Interviewer: The surface this nanobody covers is a patch of strands, with neighbouring loops and a short helical stretch, on the molybdopterin synthase sulfur carrier subunit from Blastopirellula.

The target sequence is: MARNNPMQIIIPTSLRSSAEGNSDIDVDAASVAEALEKAFVQFPDLKHSLMDDAGMLRSHINLFVNDRNIRNLDGDATKLGAGDELLILGALAGG

The starting binder is: QVQLVESGGGLVQAGGSLRLSCAVSGRSRRFYQLGWFRQAPGKEREFVATIITVIDITLYADSVKGRFTISRDTAKNMVFLQMNSLKIEDTALYYCAVSRVVEPDGRLYEDDVDYWGQGTQVTVSS

Co-folded model of the target and the binder:
Amino acid sequence: MARNNPMQIIIPTSLRSSAEGNSDIDVDAASVAEALEKAFVQFPDLKHSLMDDAGMLRSHINLFVNDRNIRNLDGDATKLGAGDELLILGALAGG
Amino acid sequence: QVQLVESGGGLVQAGGSLRLSCAVSGRSRRFYQLGWFRQAPGKEREFVATIITVIDITLYADSVKGRFTISRDTAKNMVFLQMNSLKIEDTALYYCAVSRVVEPDGRLYEDDVDYWGQGTQVTVSS
Repeated sequence: MARNNPMQIIIPTSLRSSAEGNSDIDVDAASVAEALEKAFVQFPDLKHSLMDDAGMLRSHINLFVNDRNIRNLDGDATKLGAGDELLILGALAGG
Repeated sequence: QVQLVESGGGLVQAGGSLRLSCAVSGRSRRFYQLGWFRQAPGKEREFVATIITVIDITLYADSVKGRFTISRDTAKNMVFLQMNSLKIEDTALYYCAVSRVVEPDGRLYEDDVDYWGQGTQVTVSS
């Protein structure tokens, strides 16, 4: 299958056990929502770590597309281009 | 290829100020933590300051807190270290460092650094 929009999801050290130890995940996705959906198919434990039972992103998790918080973009509808990076960042210790 | 080039070092009298710059070039991937380390002659390299780029959180070694300020210019791929109230014990080779890893405590560890600059010498005289 030809890749149309290859991008990476960057996994912080605190969540790597939920991604089988991987530091990043390669996916073909055109939006944040699509990227997360594909990541969760590949790593179901990651879904549990990132999403609550209501299907909402846990309050301590922030998502960044190329250094921009998606809250300042279009949220999970934020578009992704080839070579983009989606950074997952949890709360820092003590904060 | 990723390259880090430090500048701004030199000889300065105690109590003076210097501003170090680091230009990051050649990268194909983003770095999420930037920082400065230093190494005095005969000592191990030690952490000085770091900034986590996506949230602009900064952390400093206790020995420089209140005197040094790390900052960055994302558009120019540069990181800076403003050094004020310099002391003789600040004399060292200063290294720029970048990492794709953000640890839960927010600290920048040597083992997490992906690329180092060659360093710029800061010499503080009495």

Designer: The structures are predictions, and every binding outcome is inferred from them rather than measured.

Interviewer: Does the first trial, Y32T/V54I, improve on the starting design?

Designer: No, predicted binding declines sharply. The binder's Tyr32, in CDR1, rests against target Ile10 and Leu87 and hydrogen-bonds to Glu85. Its Val54, in CDR2, meets target Phe64, Asp67 and Leu87. The variant has no reliable placement, and either mutation could be responsible.

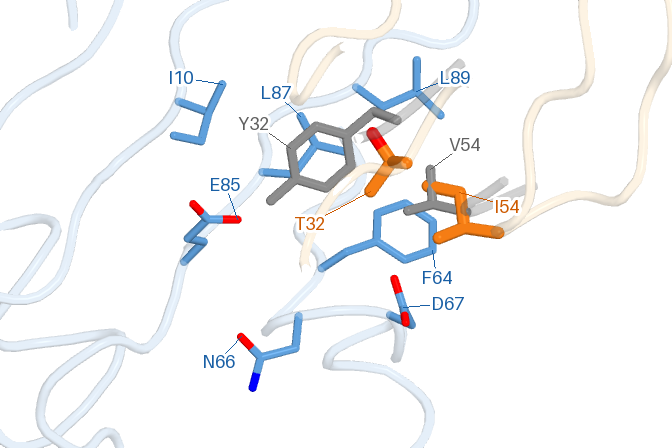
Y32T/V54I near target Ile10, Phe64 and Leu87, with old side chains gray, new ones orange and target residues blue. Dashes in these pictures mark polar contacts in a single prediction; the text counts only contacts that most of the models share.

Interviewer: Tell me whether R29K/R30P, in CDR1, affects binding.

Designer: It seems to: modelled binding weakens. Binder Lys29 gains a salt bridge to target Asp84, but proline gives up Arg30's salt bridge to target Asp67 and its backbone hydrogen bond to Glu85. Proline has neither a charge nor a backbone NH, which may explain the cost.

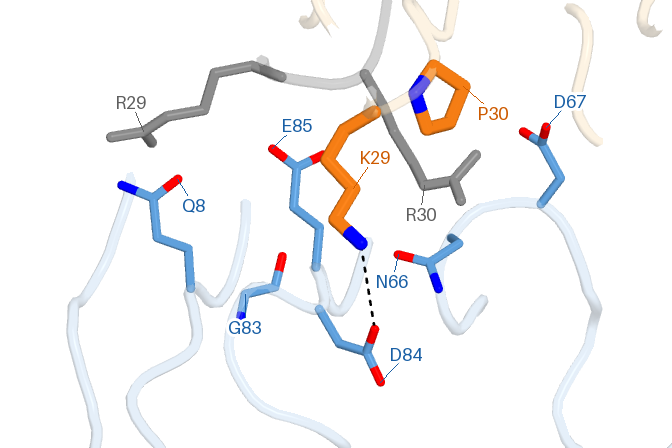
R29K/R30P beside target Asp67, Asp84 and Glu85.

Interviewer: Characterise the effect of I55M/V101I.

Designer: Neutral: predicted binding is about the same. In CDR2, methionine covers target Phe64 and Leu89 as isoleucine does. In CDR3, either side chain at 101 only grazes target Thr13 and Arg16. The starting design stays.

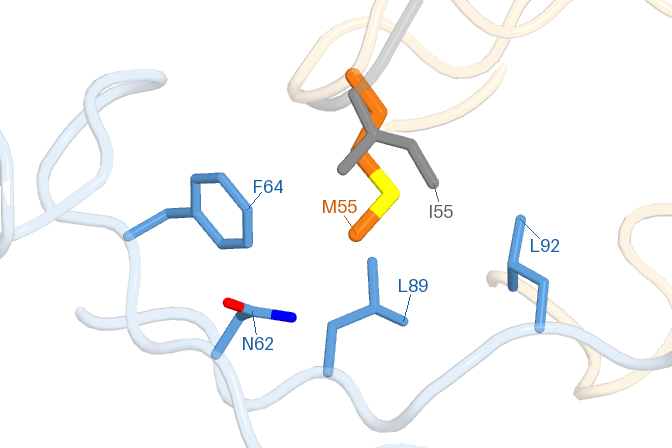
I55M beside target Phe64 and Leu89.

Interviewer: How would you classify Y32I/Q33N?

Designer: Strongly affinity-reducing in the prediction, with no dependable bound arrangement. The binder's Gln33 has no steady contact to lose, so I suspect the removal of Tyr32's ring and hydroxyl.

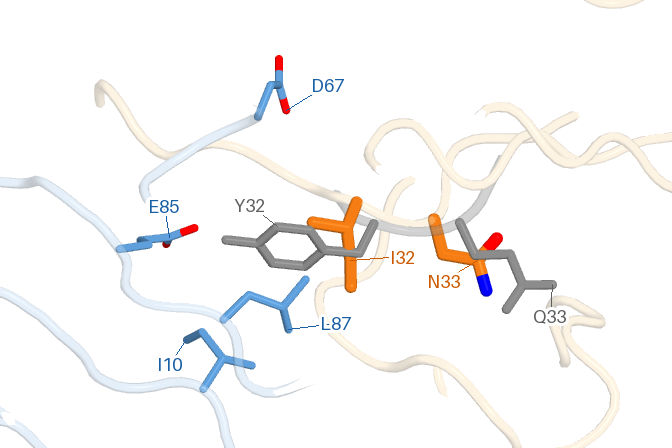
Y32I/Q33N near target Ile10, Glu85 and Leu87.

Interviewer: Could R29K/V101T/P104V weaken the interaction?

Designer: Unlikely; it is expected to strengthen it, and becomes the best design so far. Binder Val104 leans on target Pro12, replacing proline's contacts with Ser14 and Ala93, while positions 29 and 101 remain marginal. Binder Arg100 gains a salt bridge to target Asp24, and Glu103 gains hydrogen bonds to the target backbone at Thr13 and Ser14, though Tyr32 leaves target Ile10. Removing proline may let CDR3 settle differently, but no mutation is isolated.

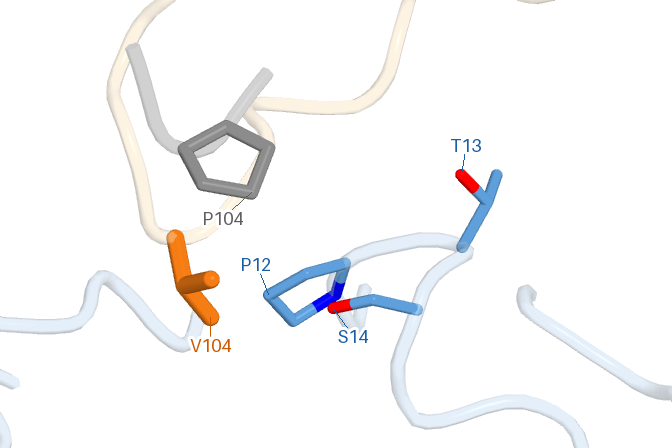
P104V beside target Pro12, Thr13 and Ser14.

Interviewer: Against that design, does K29P/Y32N/T101V improve binding?

Designer: No, computed binding falls steeply, and the binder's position becomes uncertain. Its Lys29 and Thr101 only brush the target, whereas Tyr32 engages target Glu85 and Leu87. A short, polar asparagine probably cannot do both jobs.

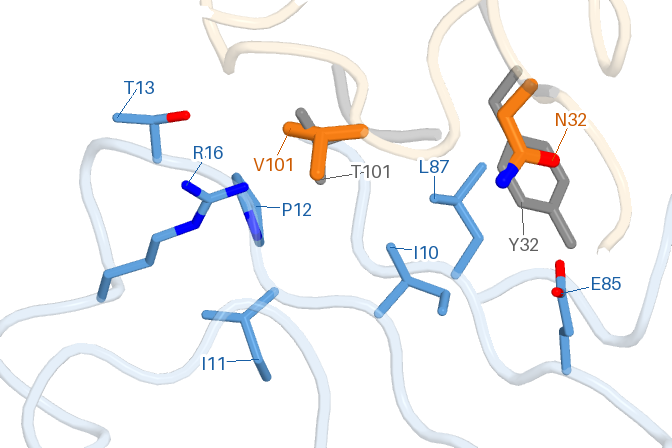
Y32N/T101V near target Thr13, Glu85 and Leu87.

Interviewer: Does R100E/V102M, in CDR3, affect binding?

Designer: It seems to: predicted binding is far weaker, with no convincing complex. Binder Arg100 pairs with target Asp24 and Glu85 and hydrogen-bonds to Gln8, so glutamate would plausibly be repelled. Methionine may also fit poorly where binder Val102 meets target Leu89.

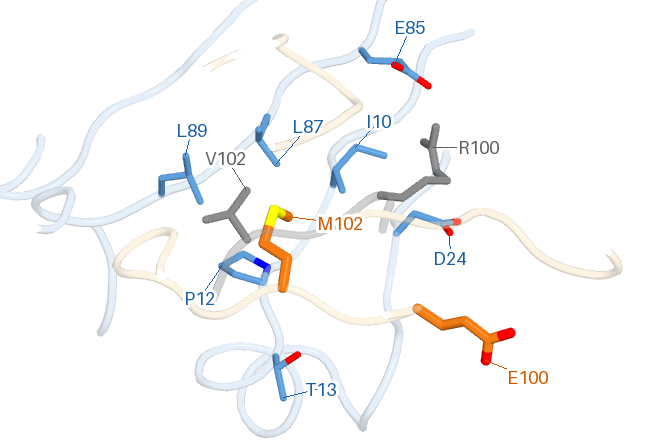
R100E/V102M near target Asp24, Glu85 and Leu89.

Interviewer: Characterise the effect of V54A/R100K.

Designer: Very unfavourable: modelled binding suffers, and no trustworthy placement emerges. Alanine offers less surface to target Phe64 and Leu87, while lysine keeps the charge but lacks arginine's broad hydrogen-bonding group. Either loss could matter.

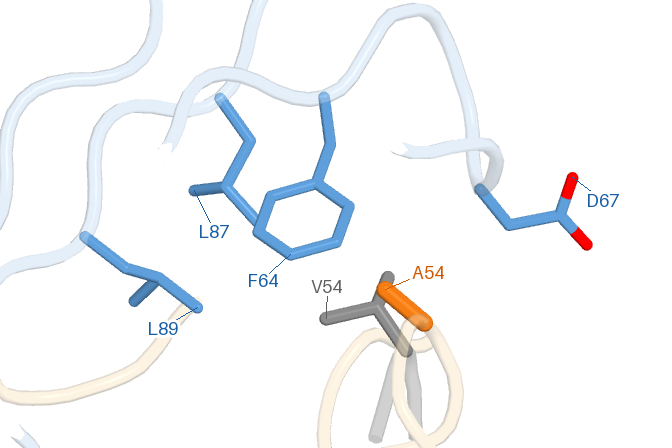
V54A beside target Phe64 and Leu87.

Interviewer: Classify E103H/D105E, both in CDR3.

Designer: Affinity-enhancing, as predicted, so both carry forward. Binder His103 stays against target Thr13 without glutamate's hydrogen bonds, and position 105 remains peripheral. Binder Thr101 now hydrogen-bonds to the backbone of target Ile11, Val102 pairs backbones with target Thr13, and Tyr32 regains target Ile10. These gains may outweigh the losses, which include binder Arg100's bridge to target Asp24.

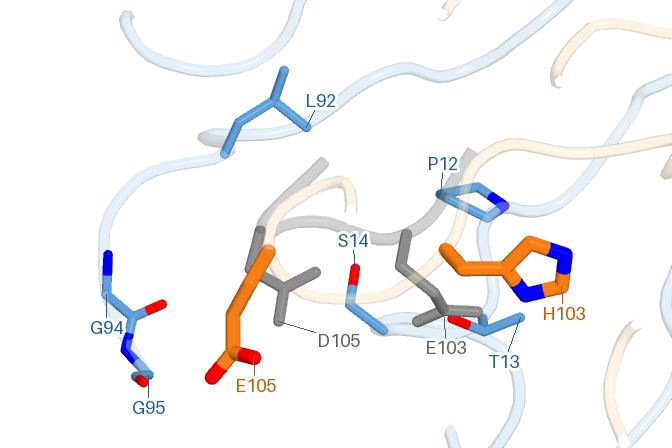
E103H/D105E near target Thr13, Ser14 and Leu92.

Interviewer: Could I55G/I57Y/T101V weaken the interaction?

Designer: Yes, it is predicted to. Binder Tyr57 reaches target Leu92, but glycine abandons Ile55's contact with target Phe64 and Leu89, and valine lacks the hydroxyl that bonds to target Ile11. The added contact apparently cannot compensate.

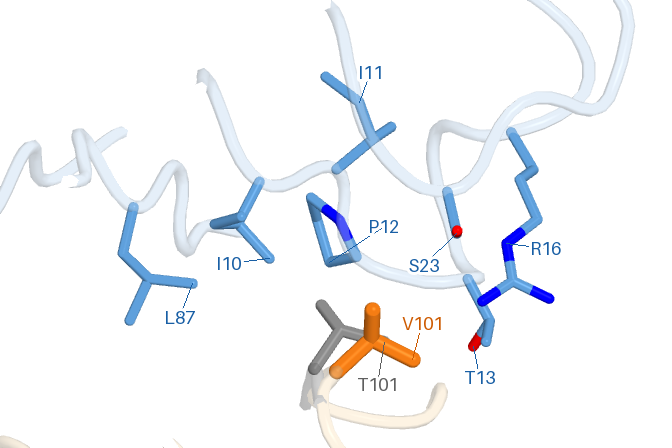
T101V beside target Ile11, Pro12 and Thr13.

Interviewer: Does V54S/E105Q improve on the best design so far?

Designer: No, expected binding drops a long way, leaving no well-defined complex. Binder Glu105 hardly reaches the target, so the likelier cause is a small, polar serine replacing valine against target Phe64 and Leu87.

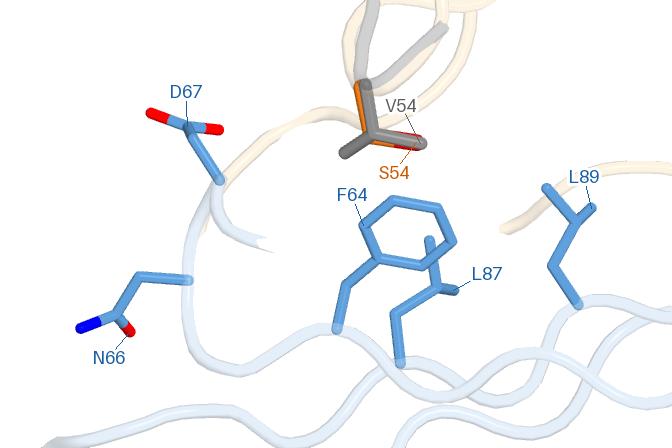
V54S, overlaid on the earlier design's pose, near target Phe64 and Leu87.

Interviewer: Tell me whether Y32I/V102P/E105D affects binding.

Designer: It seems to: computed binding weakens greatly, and the binder shifts. Its Pro102 keeps valine's contacts, and position 105 stays marginal. Its Ile32, however, loses target Ile10 and Glu85 and scarcely reaches Leu87, while its Arg30 leaves target Asn66. Suspicion again falls on losing tyrosine.

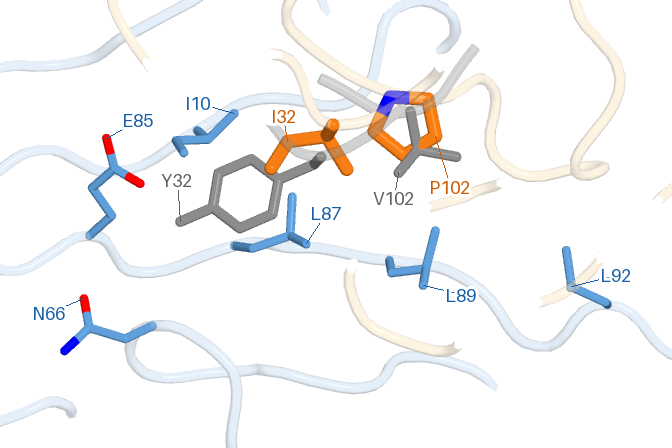
Y32I/V102P near target Ile10, Leu87 and Leu89.

Interviewer: What is the effect of R100P/V102N?

Designer: Highly unfavourable for predicted binding, with no reliable placement. Proline cannot reproduce arginine's bonds to target Gln8 and Glu85, and asparagine brings a polar group to where valine meets target Leu89. Both are plausible causes.

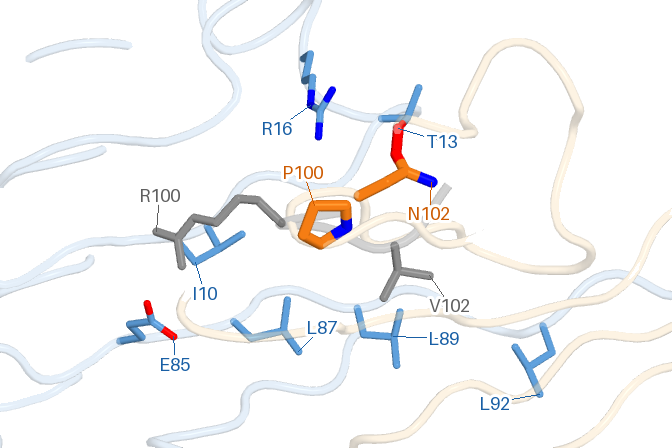
R100P/V102N near target Thr13, Glu85 and Leu89.

Interviewer: Classify Y32V/E105L/R107K.

Designer: Strongly affinity-reducing in the model, which cannot place the variant with confidence. Binder Glu105 and Arg107 make little or no contact, so the simplest reading is that valine cannot match tyrosine's reach to target Ile10, Glu85 and Leu87.

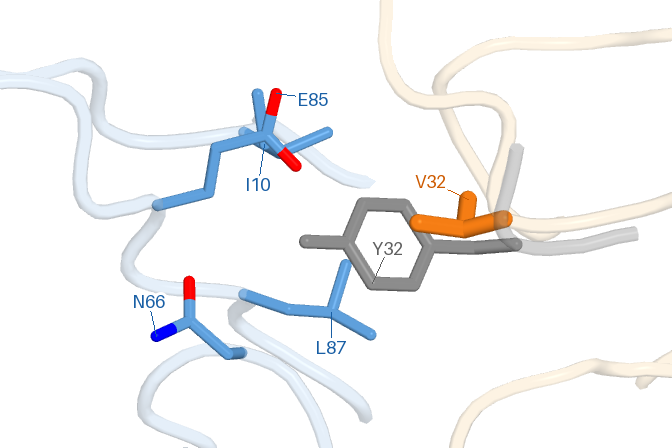
Y32V beside target Ile10, Glu85 and Leu87.

Interviewer: Could K29R/V54Y weaken the interaction?

Designer: Yes, the prediction is much weaker, with no settled arrangement. Binder Lys29 hydrogen-bonds to target Gln8 at this stage, but the starting design accommodates arginine there. More likely, tyrosine is too bulky for valine's place against target Phe64 and Leu87.

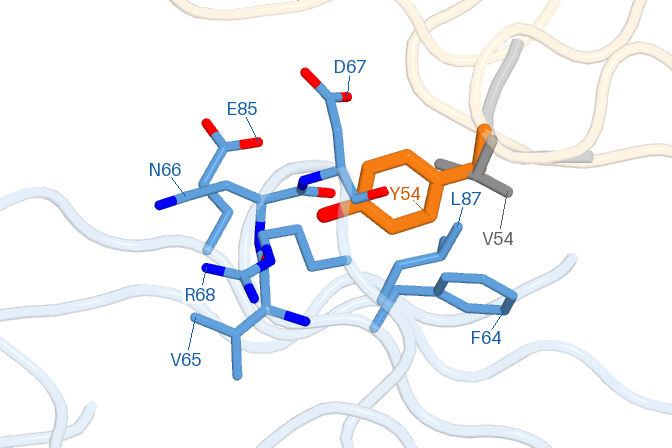
V54Y, overlaid on the earlier design's pose, near target Phe64, Asp67 and Leu87.

Interviewer: Does Y32T/T101V improve binding?

Designer: No, predicted binding declines severely, and the complex is uncertain. The mutations remove the ring lying on target Ile10 and Leu87, along with the hydroxyls that bond to target Glu85 and Ile11. Their costs cannot be separated here.

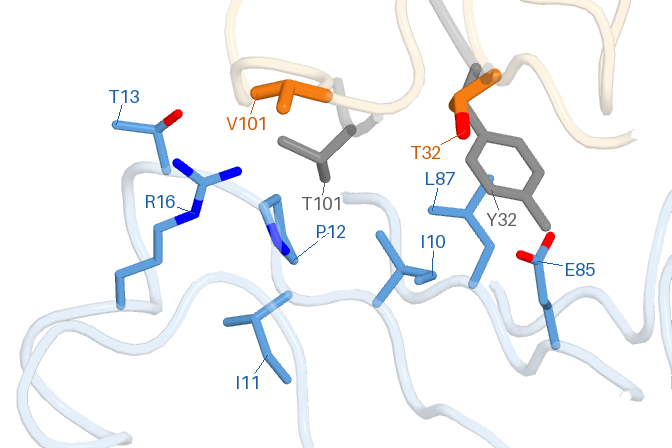
Y32T/T101V near target Ile10, Ile11 and Glu85.

Interviewer: Does Y32F/G106A make a difference?

Designer: It seems to: modelled binding is far weaker. Phenylalanine keeps the ring contacts but loses the hydrogen bond to target Glu85, and binder Arg30 loses contacts with target Asn66 and Glu85. The hydroxyl may therefore matter, although replacing glycine could also strain CDR3. With new bonds appearing elsewhere, the contacts don't fully explain so large a drop.

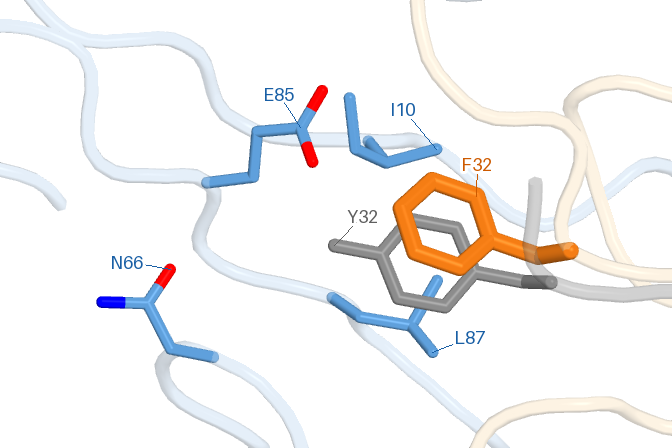
Y32F beside target Ile10, Glu85 and Leu87.

Interviewer: Characterise the effect of I52V/I57M, in CDR2.

Designer: Favourable: predicted binding improves, and both mutations are kept. Binder Val52 maintains contact with target Leu92. Where isoleucine at 57 only skims that leucine, the longer, flexible methionine lies against both it and target Gly95. That reach may help, though neither mutation appears alone.

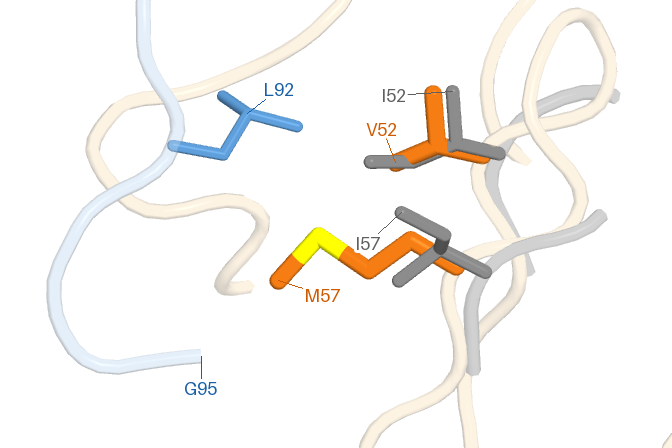
I52V/I57M beside target Leu92 and Gly95.

Interviewer: Which design is best overall?

Designer: That one, carrying R29K/I52V/I57M/V101T/E103H/P104V/D105E. It is predicted to bind far better than the start, with a confidently modelled interface.

Its sequence is: QVQLVESGGGLVQAGGSLRLSCAVSGRSKRFYQLGWFRQAPGKEREFVATIVTVIDMTLYADSVKGRFTISRDTAKNMVFLQMNSLKIEDTALYYCAVSRTVHVEGRLYEDDVDYWGQGTQVTVSS

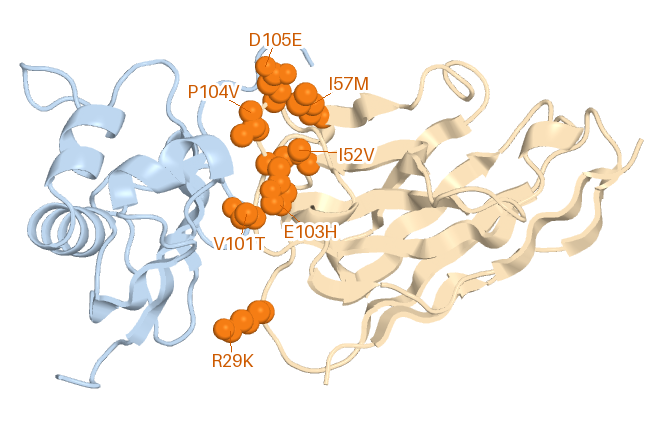
The whole final complex, with the target pale blue, the binder pale orange and side chains that differ from the start as orange spheres.

Interviewer: What does this target want from a binder?

Designer: The predictions favour hydrophobic cover for its strands, bordered by polar partners. On the binder, that means tyrosine at 32 for target Ile10, Leu87 and Glu85, a compact valine at 54 for target Phe64 and Leu87, and isoleucine or methionine at 55 for target Phe64 and Leu89. Arginines at 30 and 100 complement target Asp67 and Glu85.

In CDR3, they favour Thr101, Val102, His103 and Val104 together, following the target from Ile11 to Ser14, with binder Val102 also covering target Leu89. Nonpolar side chains at 52 and 57 suit target Leu92.

They argue against replacing the binder's Tyr32, even with phenylalanine, changing the size or polarity of Val54, stripping the side chain from 55, or giving up either arginine. Because every trial combines mutations, these preferences are inferences, best supported where the pattern repeats, at 32, 54 and 100.